Our target today is a bacterial DUF4268 domain-containing protein, and this is the sequence we work against: MTANYKLDAMLELRKYLWKELYTRNIFDEEEYWSDNLNENIIPIIPVQQVAEMNQFLSGKKHIVYDKIGLSYEDNWLICCEQIMFTLYSTSVAEINEIRNYMTDEFRRMDESARDINKWTGLSDKFKFHSIWVADISPTAPSEELQGFFSAEVILEVKYSRITDAVGRFL
The binder is a small helical protein, and the first parent sequence is this one: HLSLKEQVQALEEESHQYKMEHAVRFLVRKHLYIGRKAVKQGNDAQAREAIAILRTLLRKAREAQQ

Structure prediction before any mutation:
């Protein structure tokens, strides 16, 4: 059995956040169906994809992210990552709703890590230990998207990659 | 002449003068955050690295605008 090196905790977190956002009616999943790709698009995209997604996301609320840094704790057993999310919408109220979700859900770290770890869509290769809002910005008009407002949320995430008995990642 | 903190602040003020593609603006904002945090933590090497990246991004943005 060999480790799957394509697994990424941020991709798992992205899927979890999307599921939370649409099941809470903060986003409407149907708004993000792409006829061209014949698939539902998750409007939480890495910064490297923003240019190609720009037209599809025009006028629609969405989130852009990038990793800021990676460090390790507990003798290299716990990965700690910071991720910058920029929230975009034409409505300040929608920005505030997304940010309030993130600050409320990730203020009580043990509970939020418990919920993602119980989620049946999570790969059995990861365990999250904490998800914490490390910083936020005020909402302001976006300089990069005309007609949009934006705000930043920095998440700090601690997780482990699950291993077998001899320490190989599953 | 200028402290690392003042250099980050000056780069932030300069960044508002230019139009930028979305991805470039995001990266400018990211490295401003990294720079400010590095200055607060006293990590001069990381602050200088963020400043260098910002200067490159802003130079390219200025040149692309003209």
């Amino acid at each position: 059995m060999t480790a799957n090196y394509k697994l990424d905790a941020m991709l798992e977190l992205r899927k979890y956040l999307w599921k939370e956002l649409y099941t809470r009616n903060i986003f409407d999943e149907e708004e993000y169906w792409s006829d061209n790709l014949n698939e539902n698009i998750i409007p939480i995209i890495p910064v490297q994809q923003v240019a190609e997604m720009n037209q599809f996301l025009s006028g629609k609320k969405h989130i852009v992210y990038d990793k800021i840094g990676l460090s390790y704790e507990d003798n290299w057993l716990i990965c700690c990552e910071q991720i910058m999310f920029t929230l975009y919408s034409t409505s300040v109220a929608e920005i505030n709703e997304i940010r309030n979700y993130m600050t409320d859900e990730f203020r009580r770290m043990d509970e939020s890590a418990r919920d993602i770890n119980k989620w049946t869509g999570l790969s059995d290769k990861f365990k999250f230990h904490s998800i914490w809002v490390a910083d936020i910005s005020p909402t302001a008009p976006s300089e990069e998207l005309q007609g949009f407002f934006s705000a930043e949320v920095i998440l700090e995430v601690k997780y482990s990659r699950i291993t077998d008995a001899v320490g190989r990642f599953l | 002449h200028l402290s690392l903190k003042e250099q980050v602040q000056a780069l932030e003020e300069e960044s508002h003068q230019y139009k930028m593609e979305h991805a470039v603006r995001f990266l400018v904002r990211k490295h401003l955050y990294i720079g400010r945090k590095a200055v607060k933590q006293g990590n001069d090497a990381q602050a200088r690295e963020a400043i260098a990246i910002l200067r490159t991004l802003l130079r390219k943005a200025r040149e692309a605008q003209q």
Everything I describe is computed, not measured: the structures are predicted, and each effect comes from comparing a structure prediction model's interface scores between a mutant and its parent sequence.

The first mutant carries a single substitution, E12D, on the binder's first helix. In the parent sequence, E12 has no steady contact with the target. So here's the deal with E12D: it is predicted to bind the target about the same. D12 doesn't make a steady contact either. Aspartate keeps the negative charge and is only one carbon shorter, so a small change at a position away from the interface probably has little to act on. The parent sequence stays as it is.

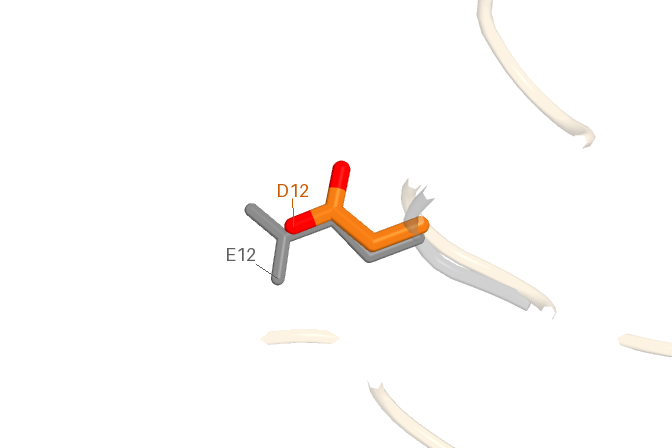
Close-up of E12D, with the old side chain in gray and the new one in orange; no target residue, which would be blue, is close enough to be drawn. The close-ups each come from a single predicted structure, whose polar contacts are dashed; a bond that most other predictions lack is treated as absent in the text.

The next mutant has two substitutions, H16R on the first helix and K30R on the second. In the parent sequence, H16 packs against the target's E143, in a loop, and hydrogen-bonds to it. K30 sits over a strand, where it packs on D66 and M84 and forms a salt bridge with D66. What we have now is the binder carrying H16R and K30R together, and it is predicted to fall far behind the parent sequence. The model can't settle on a placement for this mutant, so there are no new contacts to read. Charge alone doesn't explain it, because arginine is positive and both neighbors, E143 and D66, are negative. Nor can we say from this pair which substitution does the damage. We keep the parent sequence.

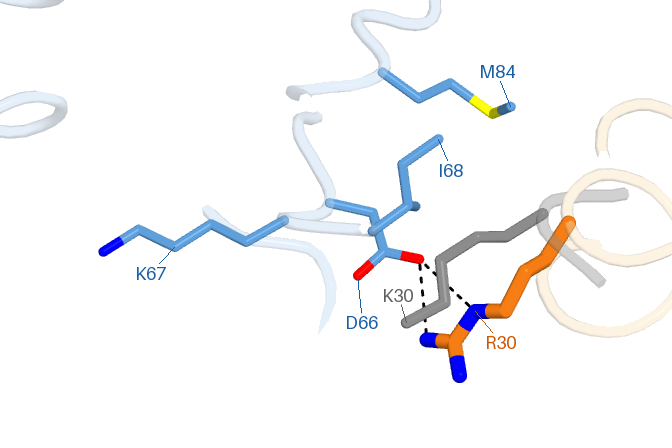
Close-up of K30R, with the target's D66, K67, I68 and M84 drawn.

Now we move to the middle of the second helix, with F26L. In the parent sequence, F26 is surrounded: it packs on V47 from a target helix and on V64, Y65, D66, M84 and T86 from the strands. If I had to sum up F26L in a word, it'd be better, as a prediction. And yet L26 touches less, keeping only V47, V64 and T86. The neighboring K30 also stops packing on D66 and M84. Leucine is still hydrophobic, so it suits the two valines, but the contacts don't tell us why the smaller side chain comes out ahead. F26L is carried forward, and the parent sequence now has leucine at 26.

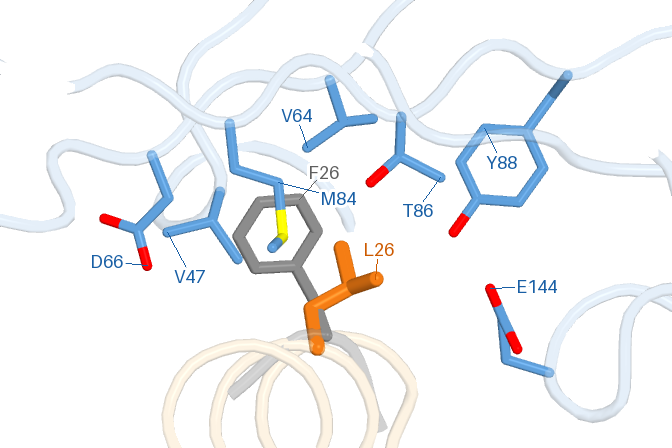
Close-up of F26L, with the target's V47, V64, D66, M84, T86, Y88 and E144 drawn.

On that new parent sequence, we try K30R by itself. K30 now holds a salt bridge with the target's D66, and its side chain hydrogen-bonds to the backbone of K67. Predicted binding by the K30R mutant resembles that of the parent sequence. R30 keeps the salt bridge with D66 and packs on I68, while the bond to K67 goes and the binder's I34 no longer packs on I68. The likely reason for the tie is that both side chains are long and positive, and the partner is an aspartate. This also casts some suspicion back on H16R in the earlier double mutant, though the parent sequence has changed since then, so it remains a suspicion. Lysine stays at 30.

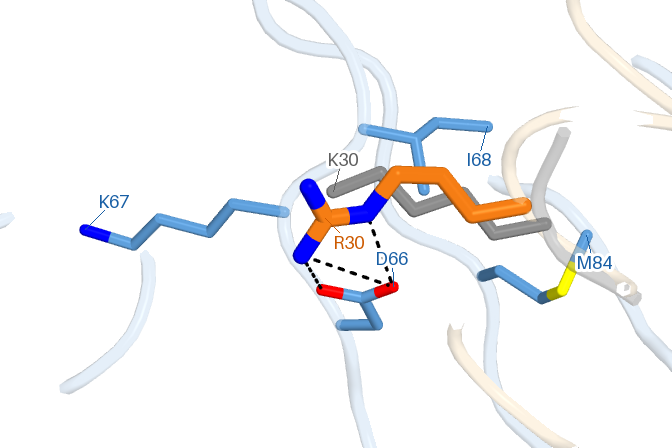
Close-up of K30R, with the target's D66, K67, I68 and M84 drawn.

Two substitutions come together again: H22Q and K37Q, both on the second helix. H22 packs on V50 and Y88 and on the loop residues E144 and L145, and hydrogen-bonds to Y88. K37, further along, hydrogen-bonds to Q82 on a strand. Set against its parent sequence, this mutant is judged better, again by prediction. Q22 keeps all four packing partners, but its hydrogen bond now goes to H62 instead of Y88. Q37 makes no steady contact at all. Around them, K30 gains packing on I68, while R29 loses its packing on E152 and I34 loses its packing on I68. Glutamine is polar and uncharged, and it evidently fits the mixed surroundings at 22, but the two changes arrive as a pair and we can't divide the credit. Both are carried forward.

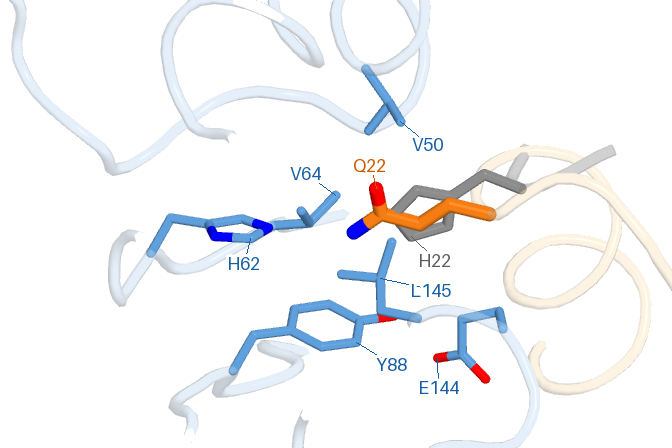
Close-up of H22Q, with the target's V50, H62, V64, Y88, E144 and L145 drawn.

Next, Q22K and L26E are made together. Q22 has the contacts we've just seen, with V50, Y88, E144, L145 and H62. L26 packs on V47, V64 and T86. If both substitutions are made, the binder is expected to bind the target far worse. K22 holds on to most of its neighbors, including the hydrogen bond to H62, and loses L145. E26 still packs on V47, V64 and T86 and even hydrogen-bonds to T86 and Y88, but it brings a negative charge close to the target's E144. R29 also picks up a hydrogen bond to Y88 and packing on E152. So the contact count looks healthy and the prediction is still poor. A plausible reason is the new carboxylate, which sits against two valines and near a like charge, though K22 may share the blame. The parent sequence holds.

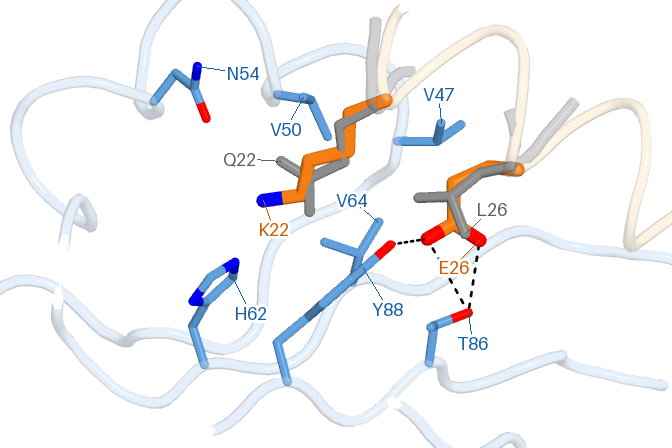
Close-up of Q22K and L26E, with the target's V47, V50, N54, H62, V64, T86 and Y88 drawn.

Position 22 comes up again, this time as Q22F together with R25H. Q22 you know. R25, one turn along the helix, packs on the loop residues E143 and E144 and makes a salt bridge with E143. So here's the deal with Q22F plus R25H: the pair is predicted to bind the target far worse. No placement of the mutant is reliable enough to give us contacts. One reasonable inference is that histidine, which is mostly uncharged at neutral pH, gives up much of arginine's attraction to those glutamates. But F22 changes too, and this mutant can't separate them. Neither substitution is kept.

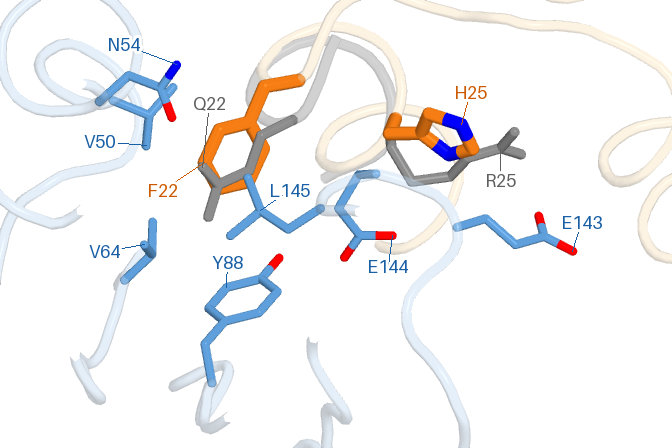
Close-up of Q22F and R25H, with the target's V50, N54, V64, Y88, E143, E144 and L145 drawn.

So let's look at position 25 alone, with R25E. The old residue is the same arginine, packed on E143 and E144 and paired with E143. This is the binder carrying only R25E, and it is predicted to do far worse than the parent sequence. Once more the model gives no dependable placement. Here the likely reason is simple: a positive side chain becomes a negative one, facing two glutamates, so attraction turns into repulsion. And this time only one residue has changed, so the effect belongs to position 25. Arginine stays.

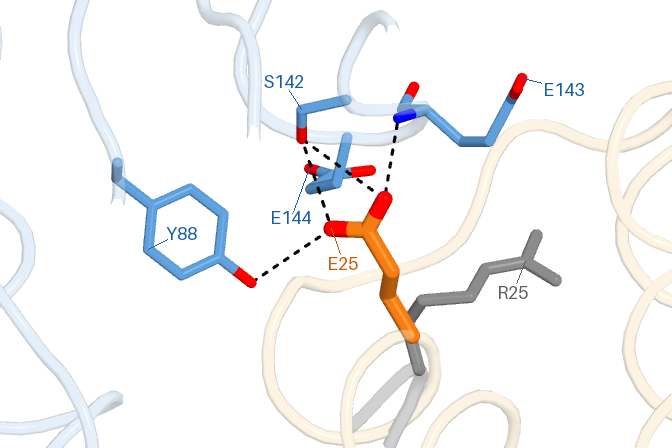
Close-up of R25E, with the target's Y88, S142, E143 and E144 drawn.

The following mutant pairs K30Q with I34V. K30 packs on D66 and I68, forms the salt bridge with D66, and hydrogen-bonds to the backbone of K67. I34 only grazes I68. To sum up K30Q with I34V in a word, it'd be worse, and by a wide margin in the prediction. Q30 still packs on D66 and I68 and hydrogen-bonds to D66, but the salt bridge and the bond to K67 are gone. V34 grazes I68 just as isoleucine does. Meanwhile R29 gains packing on E152, and Y33 gains a hydrogen bond to D135. The probable cause is the lost positive charge opposite D66, since arginine, which keeps that charge, comes out level at this position. Still, I34V is there as well, so we hold that loosely. The parent sequence is unchanged.

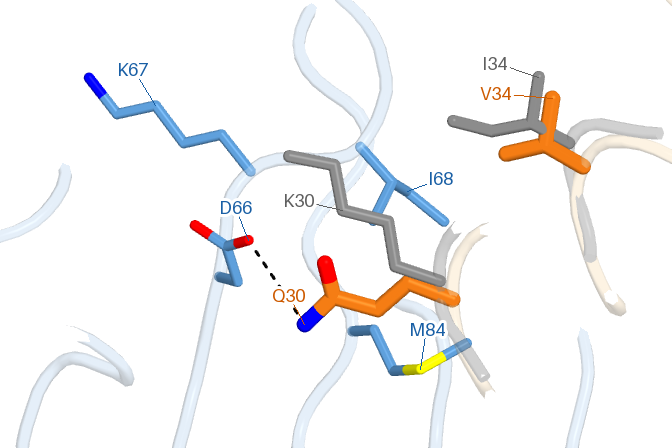
Close-up of K30Q and I34V, with the target's D66, K67, I68 and M84 drawn.

Back to position 26, where the substitution is now L26F. L26 packs on V47, V64 and T86. Predicted binding by the L26F mutant surpasses that of its parent sequence. F26 covers those three and adds Y65, D66 and M84. L27 now packs on V47 and I34 on I68, while K30 loses its packing on I68. The larger aromatic ring plausibly fills more of this mostly hydrophobic patch. But remember that the opposite swap, phenylalanine to leucine, is also predicted to help when 22 and 37 are still histidine and lysine. So the preference seems to depend on the rest of the binder. L26F is carried forward.

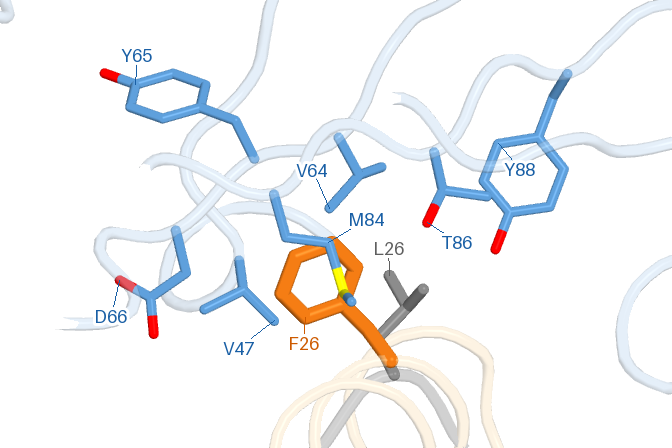
Close-up of L26F, with the target's V47, V64, Y65, D66, M84, T86 and Y88 drawn.

A23T comes next, on the same helix. A23 sits near V47 and V50 on the target's helix, with only light contact. Compared with its parent sequence, this mutant is judged equivalent in predicted binding. T23 has the same light contact with V47 and V50 and reaches A51 too, while L27 stops packing on V47. Threonine is only a little larger than alanine, and at the edge of the contact area that seems to matter little. Alanine stays.

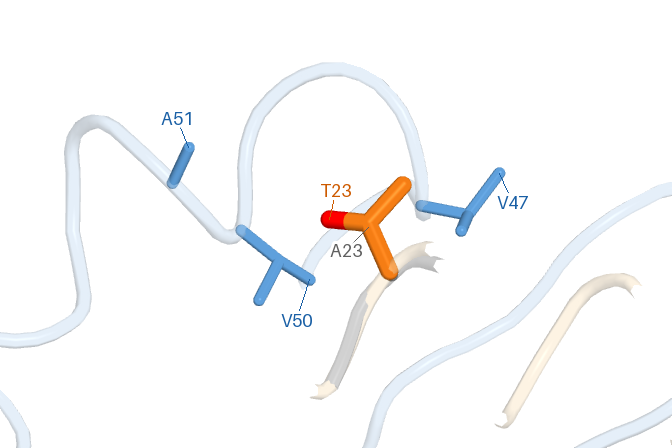
Close-up of A23T, with the target's V47, V50 and A51 drawn.

On the first helix, we have A10Q. A10 makes no steady contact with the target. If A10Q is made, the binder is expected to bind the target equally well. Q10 finds no steady contact either, so the longer polar side chain most likely just sits in solvent. The parent sequence is kept.

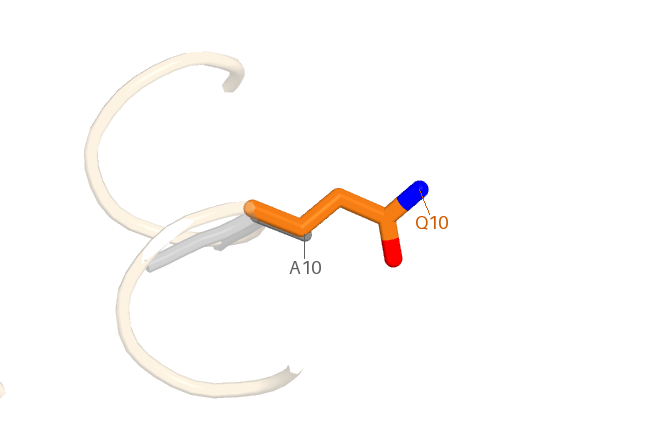
Close-up of A10Q; no target residue is close enough to be drawn.

One more visit to position 26, with F26H. F26 packs on V47, V64, Y65, D66, M84 and T86. So here's the deal with F26H: it is predicted to bind the target worse. H26 still packs on the first five and swaps its packing on T86 for a hydrogen bond. Elsewhere R25 gains a salt bridge with E144, and R29 gains hydrogen bonds to Y88 and S150, while L27 loses V47. So new polar contacts don't rescue it. Histidine is aromatic but more polar than phenylalanine, which probably costs something against the valines and the methionine. Phenylalanine stays.

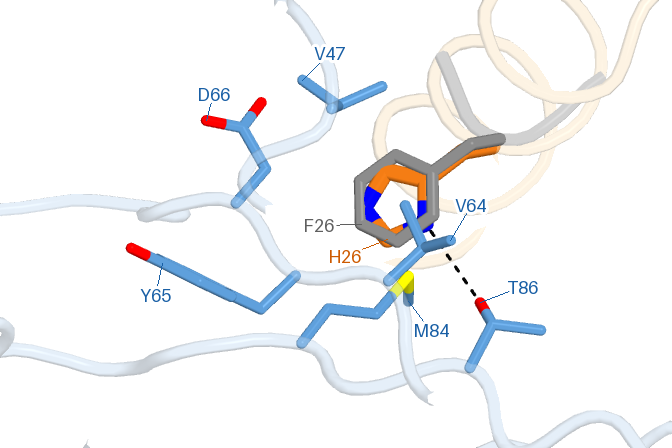
Close-up of F26H, with the target's V47, V64, Y65, D66, M84 and T86 drawn.

Now Y33P and Q37Y, together. Y33 packs on four strand residues, I68, M84, D135 and I154, and Q37 lightly touches D135. The binder carrying this pair is predicted to trail the parent sequence by a long way. There is no trustworthy placement to examine. Proline in the middle of a helix tends to break or kink it, and here it also removes the tyrosine's ring, so Y33P is the natural suspect. Q37Y is untested by itself, so its share is unknown. Both are dropped.

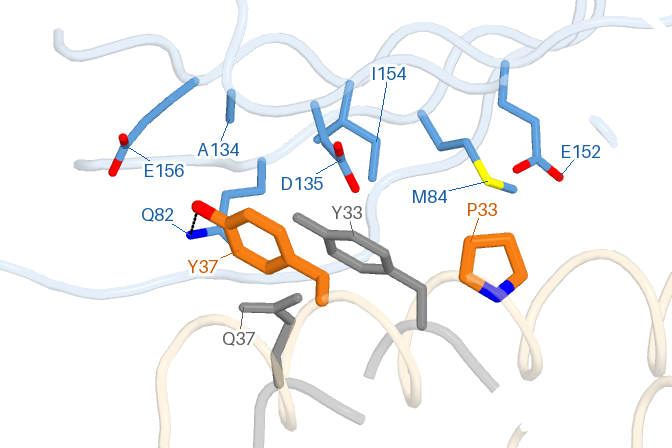
Close-up of Y33P and Q37Y, with the target's Q82, M84, A134, D135, E152, I154 and E156 drawn.

R29K is next. R29 makes salt bridges with E144 and E152 and packs on E152. In a word, R29K is neutral, as far as the prediction goes. K29 makes the same two salt bridges and the same packing, so a positive charge seems to be what counts between these glutamates. Arginine is retained.

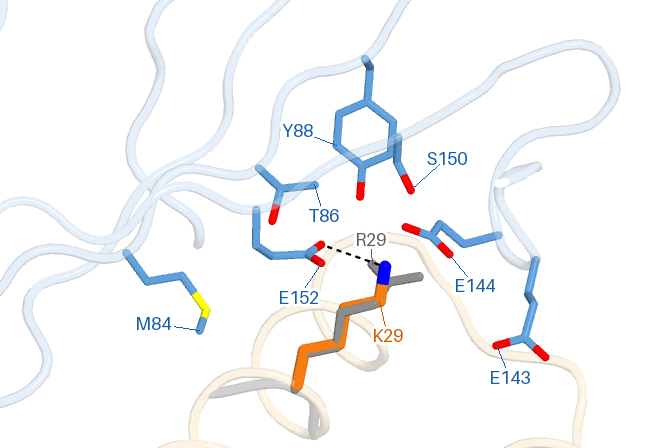
Close-up of R29K, with the target's M84, T86, Y88, E143, E144, S150 and E152 drawn.

And then R25K. R25 packs on E143 and E144 and pairs with E143. Predicted binding by the R25K mutant resembles that of the parent sequence. K25 keeps the salt bridge with E143 and the packing on E144, loses the packing on E143, and R29 gains a hydrogen bond to Y88. Again the charge is preserved, which likely explains the tie. The parent sequence stands.

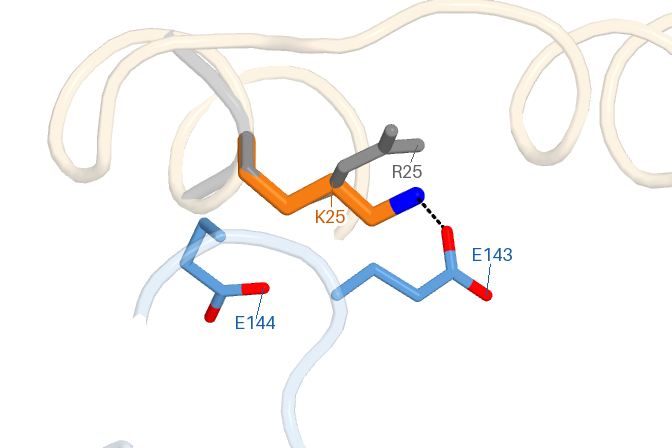
Close-up of R25K, with the target's E143 and E144 drawn.

That leaves the mutant with Q22, F26 and Q37 as the best design overall, predicted to bind far better than the one we started from: HLSLKEQVQALEEESHQYKMEQAVRFLVRKHLYIGRQAVKQGNDAQAREAIAILRTLLRKAREAQQ

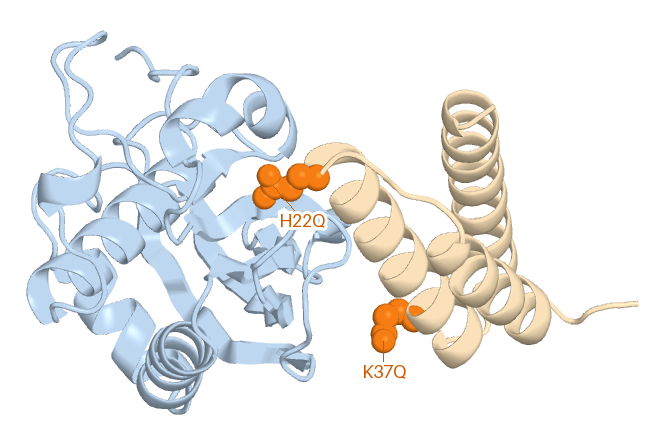
The whole final complex, with the target in pale blue, the binder in pale orange, and the side chains that differ from the start as orange spheres.

Position 26 has gone from phenylalanine to leucine and back, so the net difference from the start is just H22Q and K37Q, and the credit belongs to that pair.

So what does this target want from a binder, as far as the predictions go? They favor one helix carrying most of the interface. At 25 and 29, facing the glutamates E143, E144 and E152, they favor a positive side chain; lysine and arginine come out level at both, and a negative one at 25 is strongly disfavored. At 30, opposite D66, lysine and arginine are again level, and losing the charge looks costly, though that test included a second change. At 26, against V47, V64 and M84, they favor a hydrophobic side chain: phenylalanine in the final setting, leucine in the original one. Histidine is worse there, and glutamate did badly as part of a pair. At 22, glutamine does well among V50, Y88, E144 and H62, while lysine and phenylalanine appear only in pairs that fail. At 33, keep the tyrosine and avoid proline, with the caution that it was tested alongside another change. H16 is best left alone for now, since its one replacement came in a failed pair. Positions 10, 12 and 23 tolerate the small changes tried. And one last habit to take away: count contacts, but don't trust the count alone, because here several mutants gain hydrogen bonds and are still predicted to bind worse.